Scientist: The surface our binder covers is mostly helical, with nonpolar side chains, charged ones and a few loops. The target is an HTH hxlR-type domain-containing protein from Alphaproteobacteria, possibly just one domain of it.

Target sequence: MTTPAYQDCPVEDALRILTGKWRLLVLFRLCKGPQRFNALQRSLSPVTQKVLTITLRKLEADGLIWRKSANTIPPEVTYGLTEHGAALEPVLDALGRWRMGEADRSRKHTRKVQR

The starting minibinder, 65 residues long: NSPEDLGRDERIEEMQERADRALRALLELIRRARENGDERALRRAQRLAIRVLRELREEFNALVQ

Structure prediction before any mutation:
Amino acid sequence: MTTPAYQDCPVEDALRILTGKWRLLVLFRLCKGPQRFNALQRSLSPVTQKVLTITLRKLEADGLIWRKSANTIPPEVTYGLTEHGAALEPVLDALGRWRMGEADRSRKHTRKVQR
Amino acid sequence: NSPEDLGRDERIEEMQERADRALRALLELIRRARENGDERALRRAQRLAIRVLRELREEFNALVQ
Repeated sequence: MTTPAYQDCPVEDALRILTGKWRLLVLFRLCKGPQRFNALQRSLSPVTQKVLTITLRKLEADGLIWRKSANTIPPEVTYGLTEHGAALEPVLDALGRWRMGEADRSRKHTRKVQR
Repeated sequence: NSPEDLGRDERIEEMQERADRALRALLELIRRARENGDERALRRAQRLAIRVLRELREEFNALVQ
């Protein structure tokens, strides 16, 4: 038997990476570009500073985000996706586009661009 | 405090909780299909996972802008 592609399934790997308190929403927010800590906290507003800090630390330890601290007063801390973290979005989009493109050819998917 | 502010925070919290539960359930579904060697179930679960993640992202973008 050949080794099935399913053992290297990017969807399962993505789900394992995204599972965890606030991880998915933080990564969704950083897909829009690098963000300062306070901007992240405001955009995810019910998240506490403590929980956000813990989540960001774990994402950094997993190699999904980078952290840069400016030498200012007060220090400005910015977070962004690493190349590895940014790869999650194109993989999920490519898989979704493959399926949606097939549906478009068969049935003319009428509205998927906005909303 | 405005009802719209409380509603937005509640919806973000609910989305976080739903996302966590959904991701865990999807992982288990894929794991089970892979362990059983059920290629059809595995493909269905993968398509479902992609749909769920896309829908979660769209909901997030609408709430968080």

Colleague: It meets that surface with two helices. Every structure and binding outcome here is computed, with nothing measured. Each round edits the template, meaning the best design so far.

Scientist: Describe the change in predicted affinity from I12Q, in the binder's first helix.

Colleague: Predicted affinity falls sharply. Ile12 rests against the target's Trp22 and Pro46, and with glutamine no reliable complex emerges. A polar amide probably suits those nonpolar rings poorly.

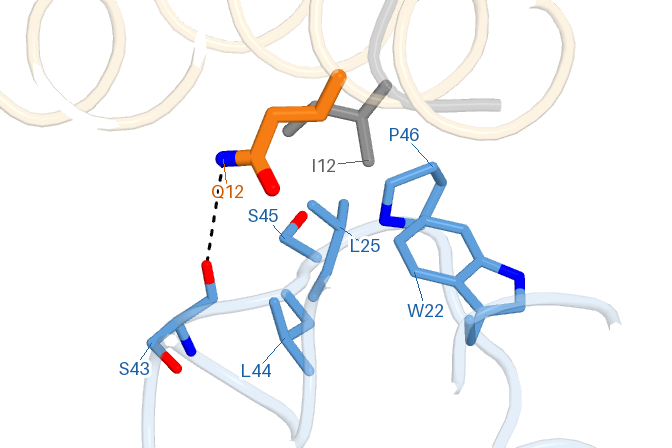
I12Q near target Trp22 and Pro46, with the old side chain gray, the new one orange and target residues blue. Throughout, dashed lines are the polar contacts of just the one model drawn; the text counts only contacts that most of the models share.

Scientist: How does I50G, in the second helix, affect binding?

Colleague: Very badly, most likely. Ile50 lies against the target's Leu95 and Gly96, while the variant has no convincing placement. Glycine removes that packing and may also loosen the helix.

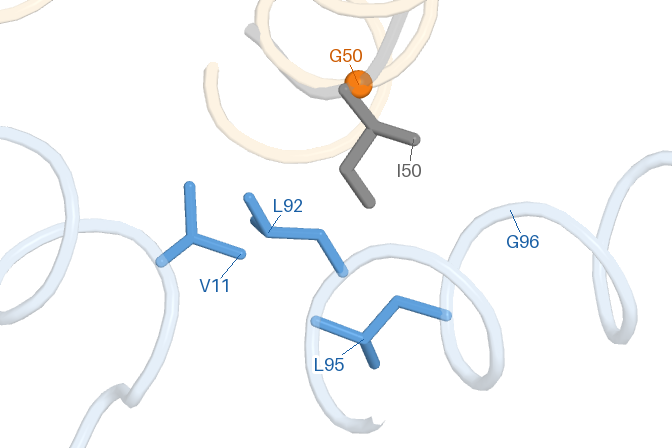
I50G laid onto the template's pose, near target Leu92, Leu95 and Gly96.

Scientist: Should R24H bind worse than the template?

Colleague: No, it should bind about the same. Arginine and histidine both touch the target's Thr19, so this contact seems not to need a long, charged side chain. Arg24 stays.

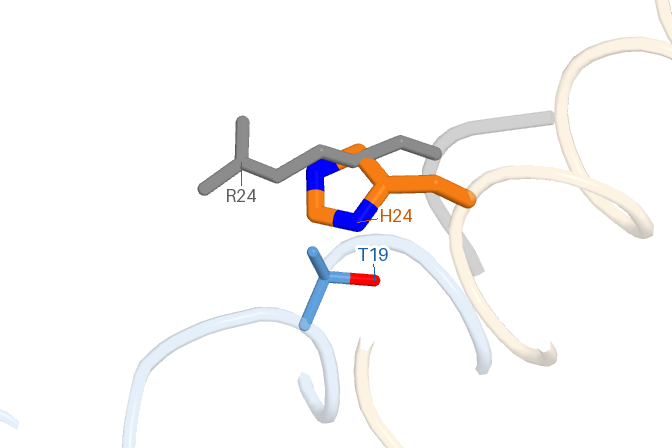
R24H beside target Thr19.

Scientist: What happens to predicted affinity with V64S?

Colleague: It falls. Val64, near the end of the second helix, touches the target's Ser43, and with serine the binding mode becomes uncertain. Losing valine's branched bulk may be the cost.

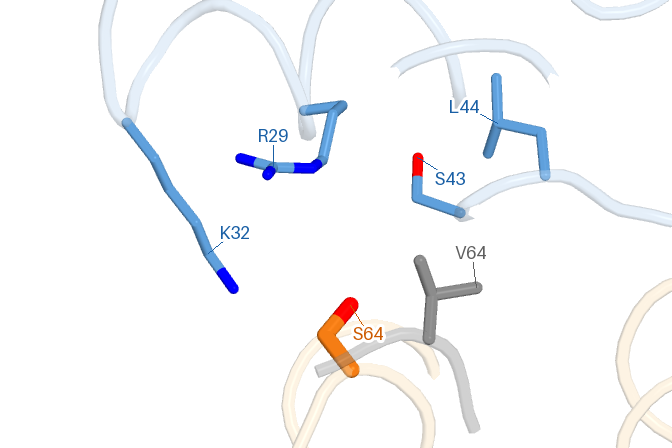
V64S near target Lys32 and Ser43.

Scientist: And the impact of V64T?

Colleague: Positive, most likely. Thr64 trades the Ser43 contact for a hydrogen bond to the target's Lys32, and binder Arg54 gains a salt bridge to target Asp93. Serine has a hydroxyl too, so threonine's advantage may lie in combining one with valine's shape. V64T enters the template.

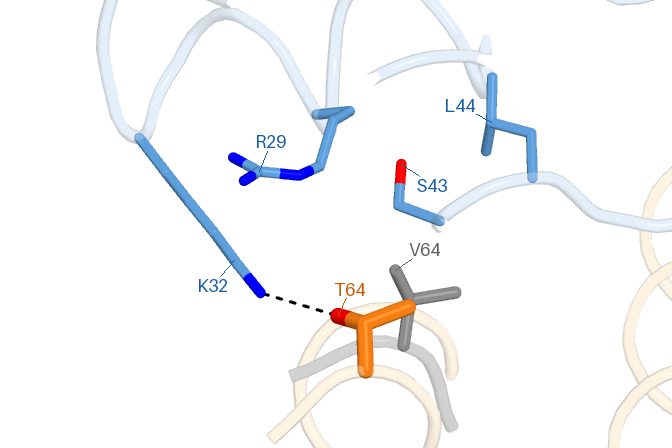
V64T near target Lys32 and Ser43.

Scientist: Is I12M expected to weaken binding?

Colleague: No, it should bind better. Met12 keeps the target's Trp22 and Pro46 and also reaches Leu44, though the Arg54 salt bridge drops out. Methionine is flexible and, unlike glutamine, nonpolar, so it plausibly fills this patch more fully. We carry it forward.

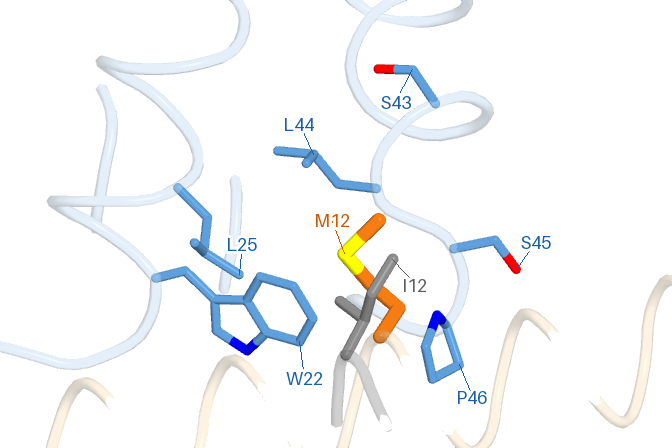
I12M among target Trp22, Leu44 and Pro46.

Scientist: Describe the predicted effect of L26V.

Colleague: Predicted affinity holds steady. Leu26, in the first helix, only grazes the target's Leu15. Valine sits more closely against it, and binder Asp20 gains a hydrogen bond to the backbone of target Gly20, but neither brings a clear benefit. Leu26 stays.

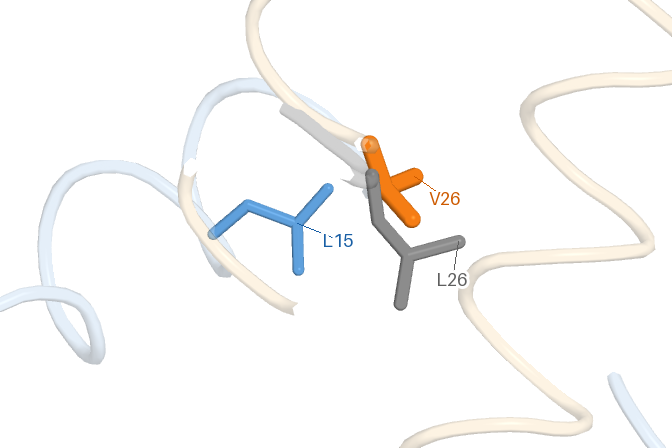
L26V beside target Leu15.

Scientist: What impact does Q16A have?

Colleague: Probably a favorable one. Gln16 leans on the target's Trp22, while alanine touches both Trp22 and Lys21. Binder Glu13 and Glu17 gain salt bridges to Lys21, although binder Leu23 loses contact with target Thr19 and Leu24. My inference is that the small, helix-friendly side chain lets this stretch settle nearer Lys21. Q16A joins the template.

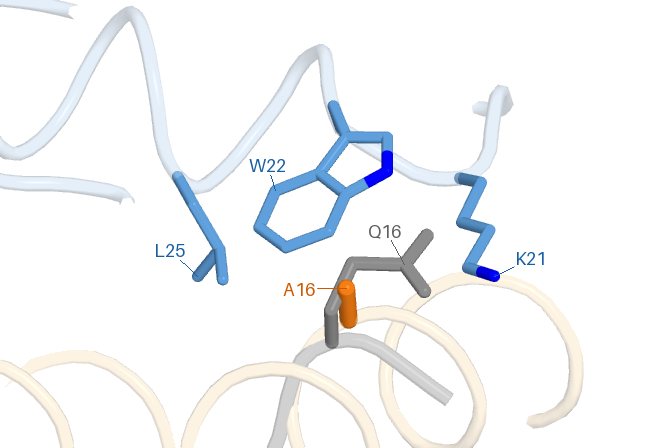
Q16A near target Lys21 and Trp22.

Scientist: Should D20E bind worse than this template?

Colleague: Yes, far worse, by prediction. Asp20 nestles against the target's Gly20 and Lys21 and hydrogen-bonds to the Gly20 backbone. Glutamate keeps the charge, yet yields no dependable pose. Its extra carbon may make it too long for this close fit against a loop.

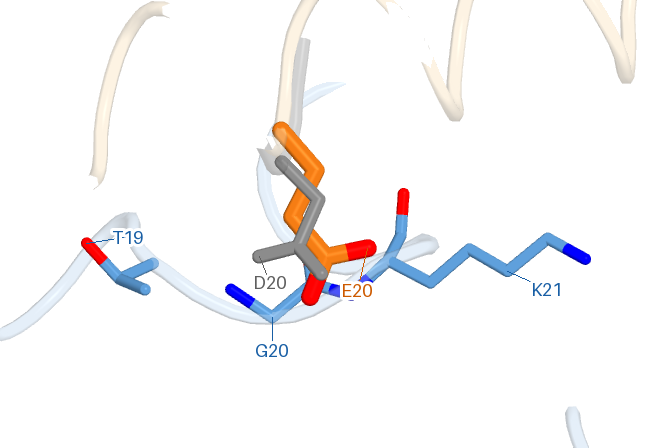
D20E laid onto the template's pose, near target Thr19, Gly20 and Lys21.

Scientist: How does predicted affinity respond to I30V?

Colleague: It hardly moves. Ile30 contacts the target's Glu12, and valine keeps that while adding Leu15. Either branched, nonpolar side chain seems adequate here, so the template is unchanged.

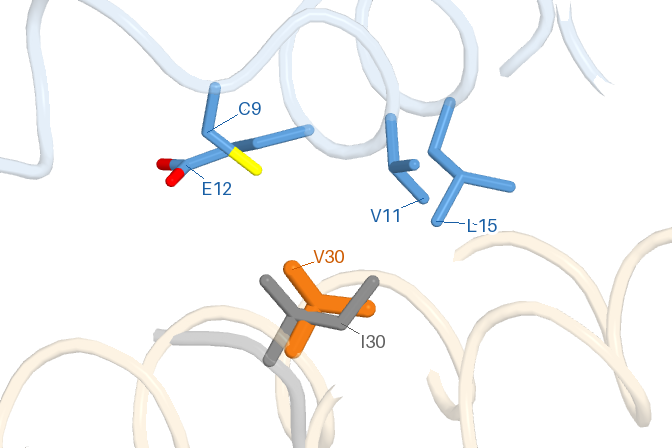
I30V near target Glu12 and Leu15.

Scientist: How would you describe the impact of E17D?

Colleague: Negligible, most likely. Both acids lie against the target's Lys21 and form a salt bridge with it. Length appears to matter less here than at binder position 20. We keep Glu17.

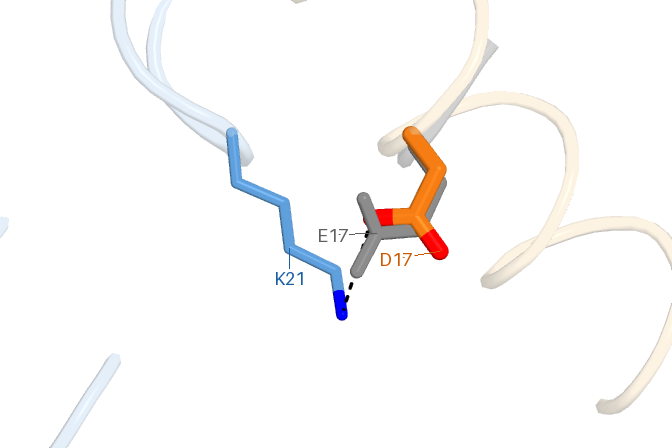
E17D beside target Lys21.

Scientist: Would Q46A bind worse?

Colleague: No, the prediction is about the same. Gln46, in the second helix, touches the target's Val11, and so does alanine. The amide apparently adds little, but removing it gains nothing, so Gln46 stays.

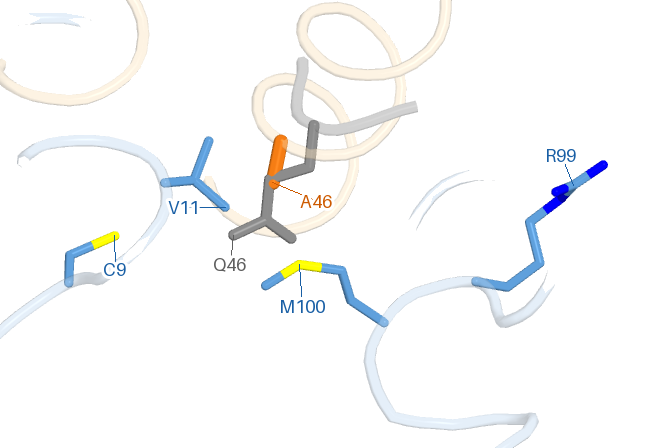
Q46A near target Cys9 and Val11.

Scientist: Describe what I50Q does to predicted affinity.

Colleague: It drops steeply. In this template Ile50 sits against the target's Leu92 and Leu95, and glutamine leaves the binder without a trustworthy position. Taken with glycine, that suggests the site needs bulk that is also nonpolar.

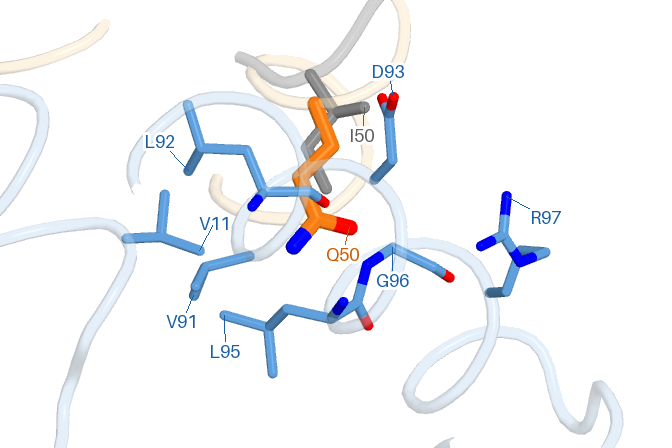
I50Q laid onto the template's pose, near target Leu92 and Leu95.

Scientist: What is the impact of F60Y?

Colleague: Very little, most likely. Phe60, in the second helix, fits among the target's Leu25, Phe28, Arg29 and Leu44. Tyrosine retains Phe28 and Arg29 but loses the leucines. The shared aromatic ring may suffice, though the contacts don't explain why that loss costs so little. Phe60 remains.

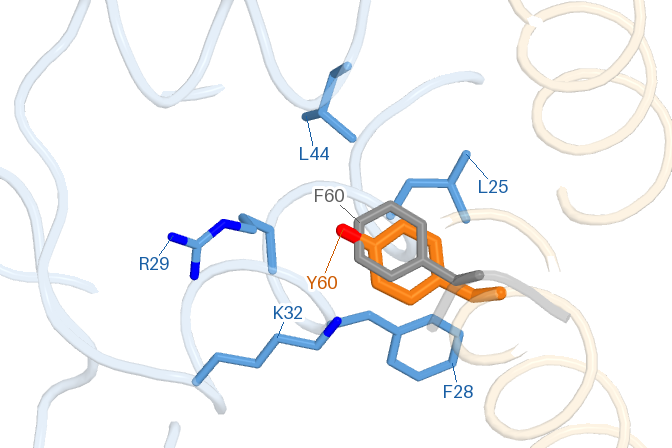
F60Y among target Leu25, Phe28, Arg29 and Leu44.

Scientist: Should E17L bind worse than the template?

Colleague: Yes, it is expected to bind much worse. Leucine cannot make Glu17's salt bridge to the target's Lys21, and no credible complex is found. Since aspartate is tolerated, negative charge looks like the key property.

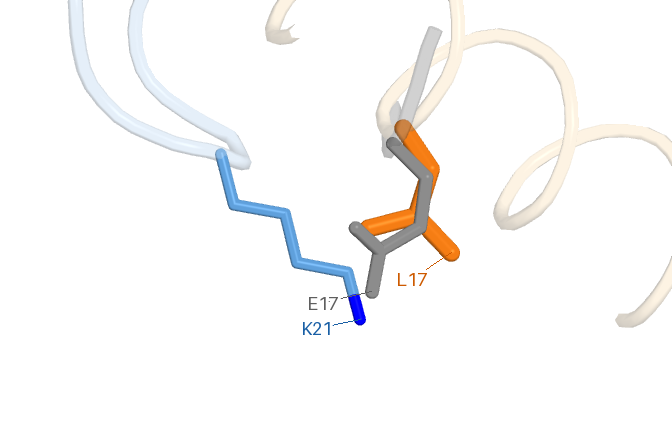
E17L laid onto the template's pose, beside target Lys21.

Scientist: What change in predicted affinity comes with R57Q?

Colleague: Essentially none. Arg57, in the second helix, lies against the target's Phe28 and Glu89 and forms a salt bridge with the latter. Glutamine keeps only Phe28, which suggests that this bridge is dispensable. The template keeps arginine.

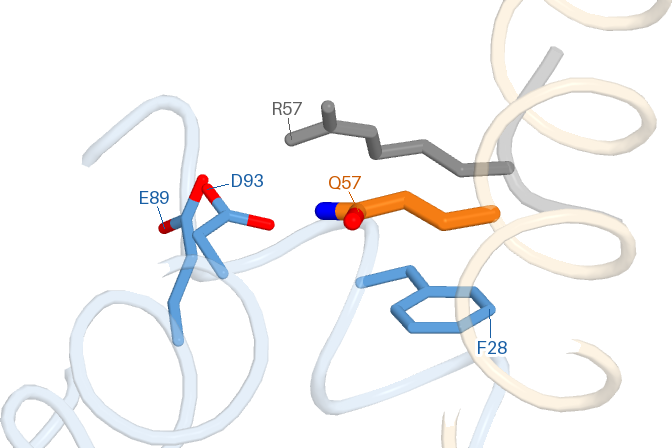
R57Q near target Phe28 and Glu89.

Scientist: And how does R31E affect binding?

Colleague: Negligibly, in all likelihood. Arg31, in the first helix, is close to the target's Arg16, and glutamate turns that like-charge pairing into a salt bridge. Meanwhile binder Arg34 loses target Tyr6, and binder Gln46 loses target Val11. Those losses may offset the gain, or water may screen the charges. The edit is not kept.

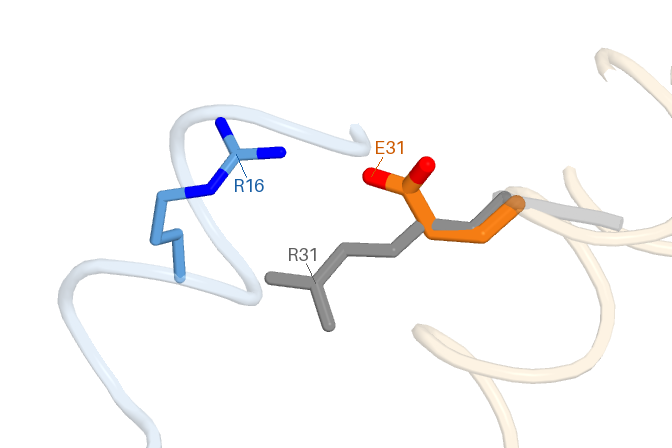
R31E beside target Arg16, with the old binder laid onto the new pose.

Scientist: Which design comes out best overall?

Colleague: The one carrying V64T, I12M and Q16A. It has a confidently modelled interface and is predicted to bind far better than the start.

Its sequence: NSPEDLGRDERMEEMAERADRALRALLELIRRARENGDERALRRAQRLAIRVLRELREEFNALTQ

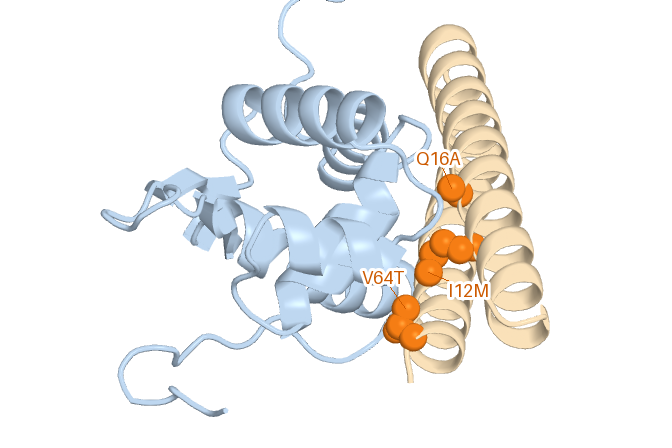
The final complex, with the target pale blue, the binder pale orange and the side chains that differ from the start as orange spheres.

Scientist: So what does this target want from a binder?

Colleague: The predictions favor nonpolar bulk at two binder positions: methionine at 12, against target Trp22, Leu44 and Pro46, and isoleucine at 50, against target Leu92 and Leu95. Around the target's Gly20 and Lys21, they favor a small alanine at binder position 16, either acid at 17 and specifically aspartate at 20. Threonine at 64 suits target Lys32.

Either phenylalanine or tyrosine serves at binder position 60, and positions 24, 26, 30, 31, 46 and 57 tolerate the substitutions tried. The predictions argue against glutamine at 12 or 50, glycine at 50, leucine at 17, glutamate at 20 and serine at 64. They also caution against valuing all salt bridges alike: the one from position 17 to Lys21 appears important, while those to the target's Glu89 and Arg16 seem to matter little.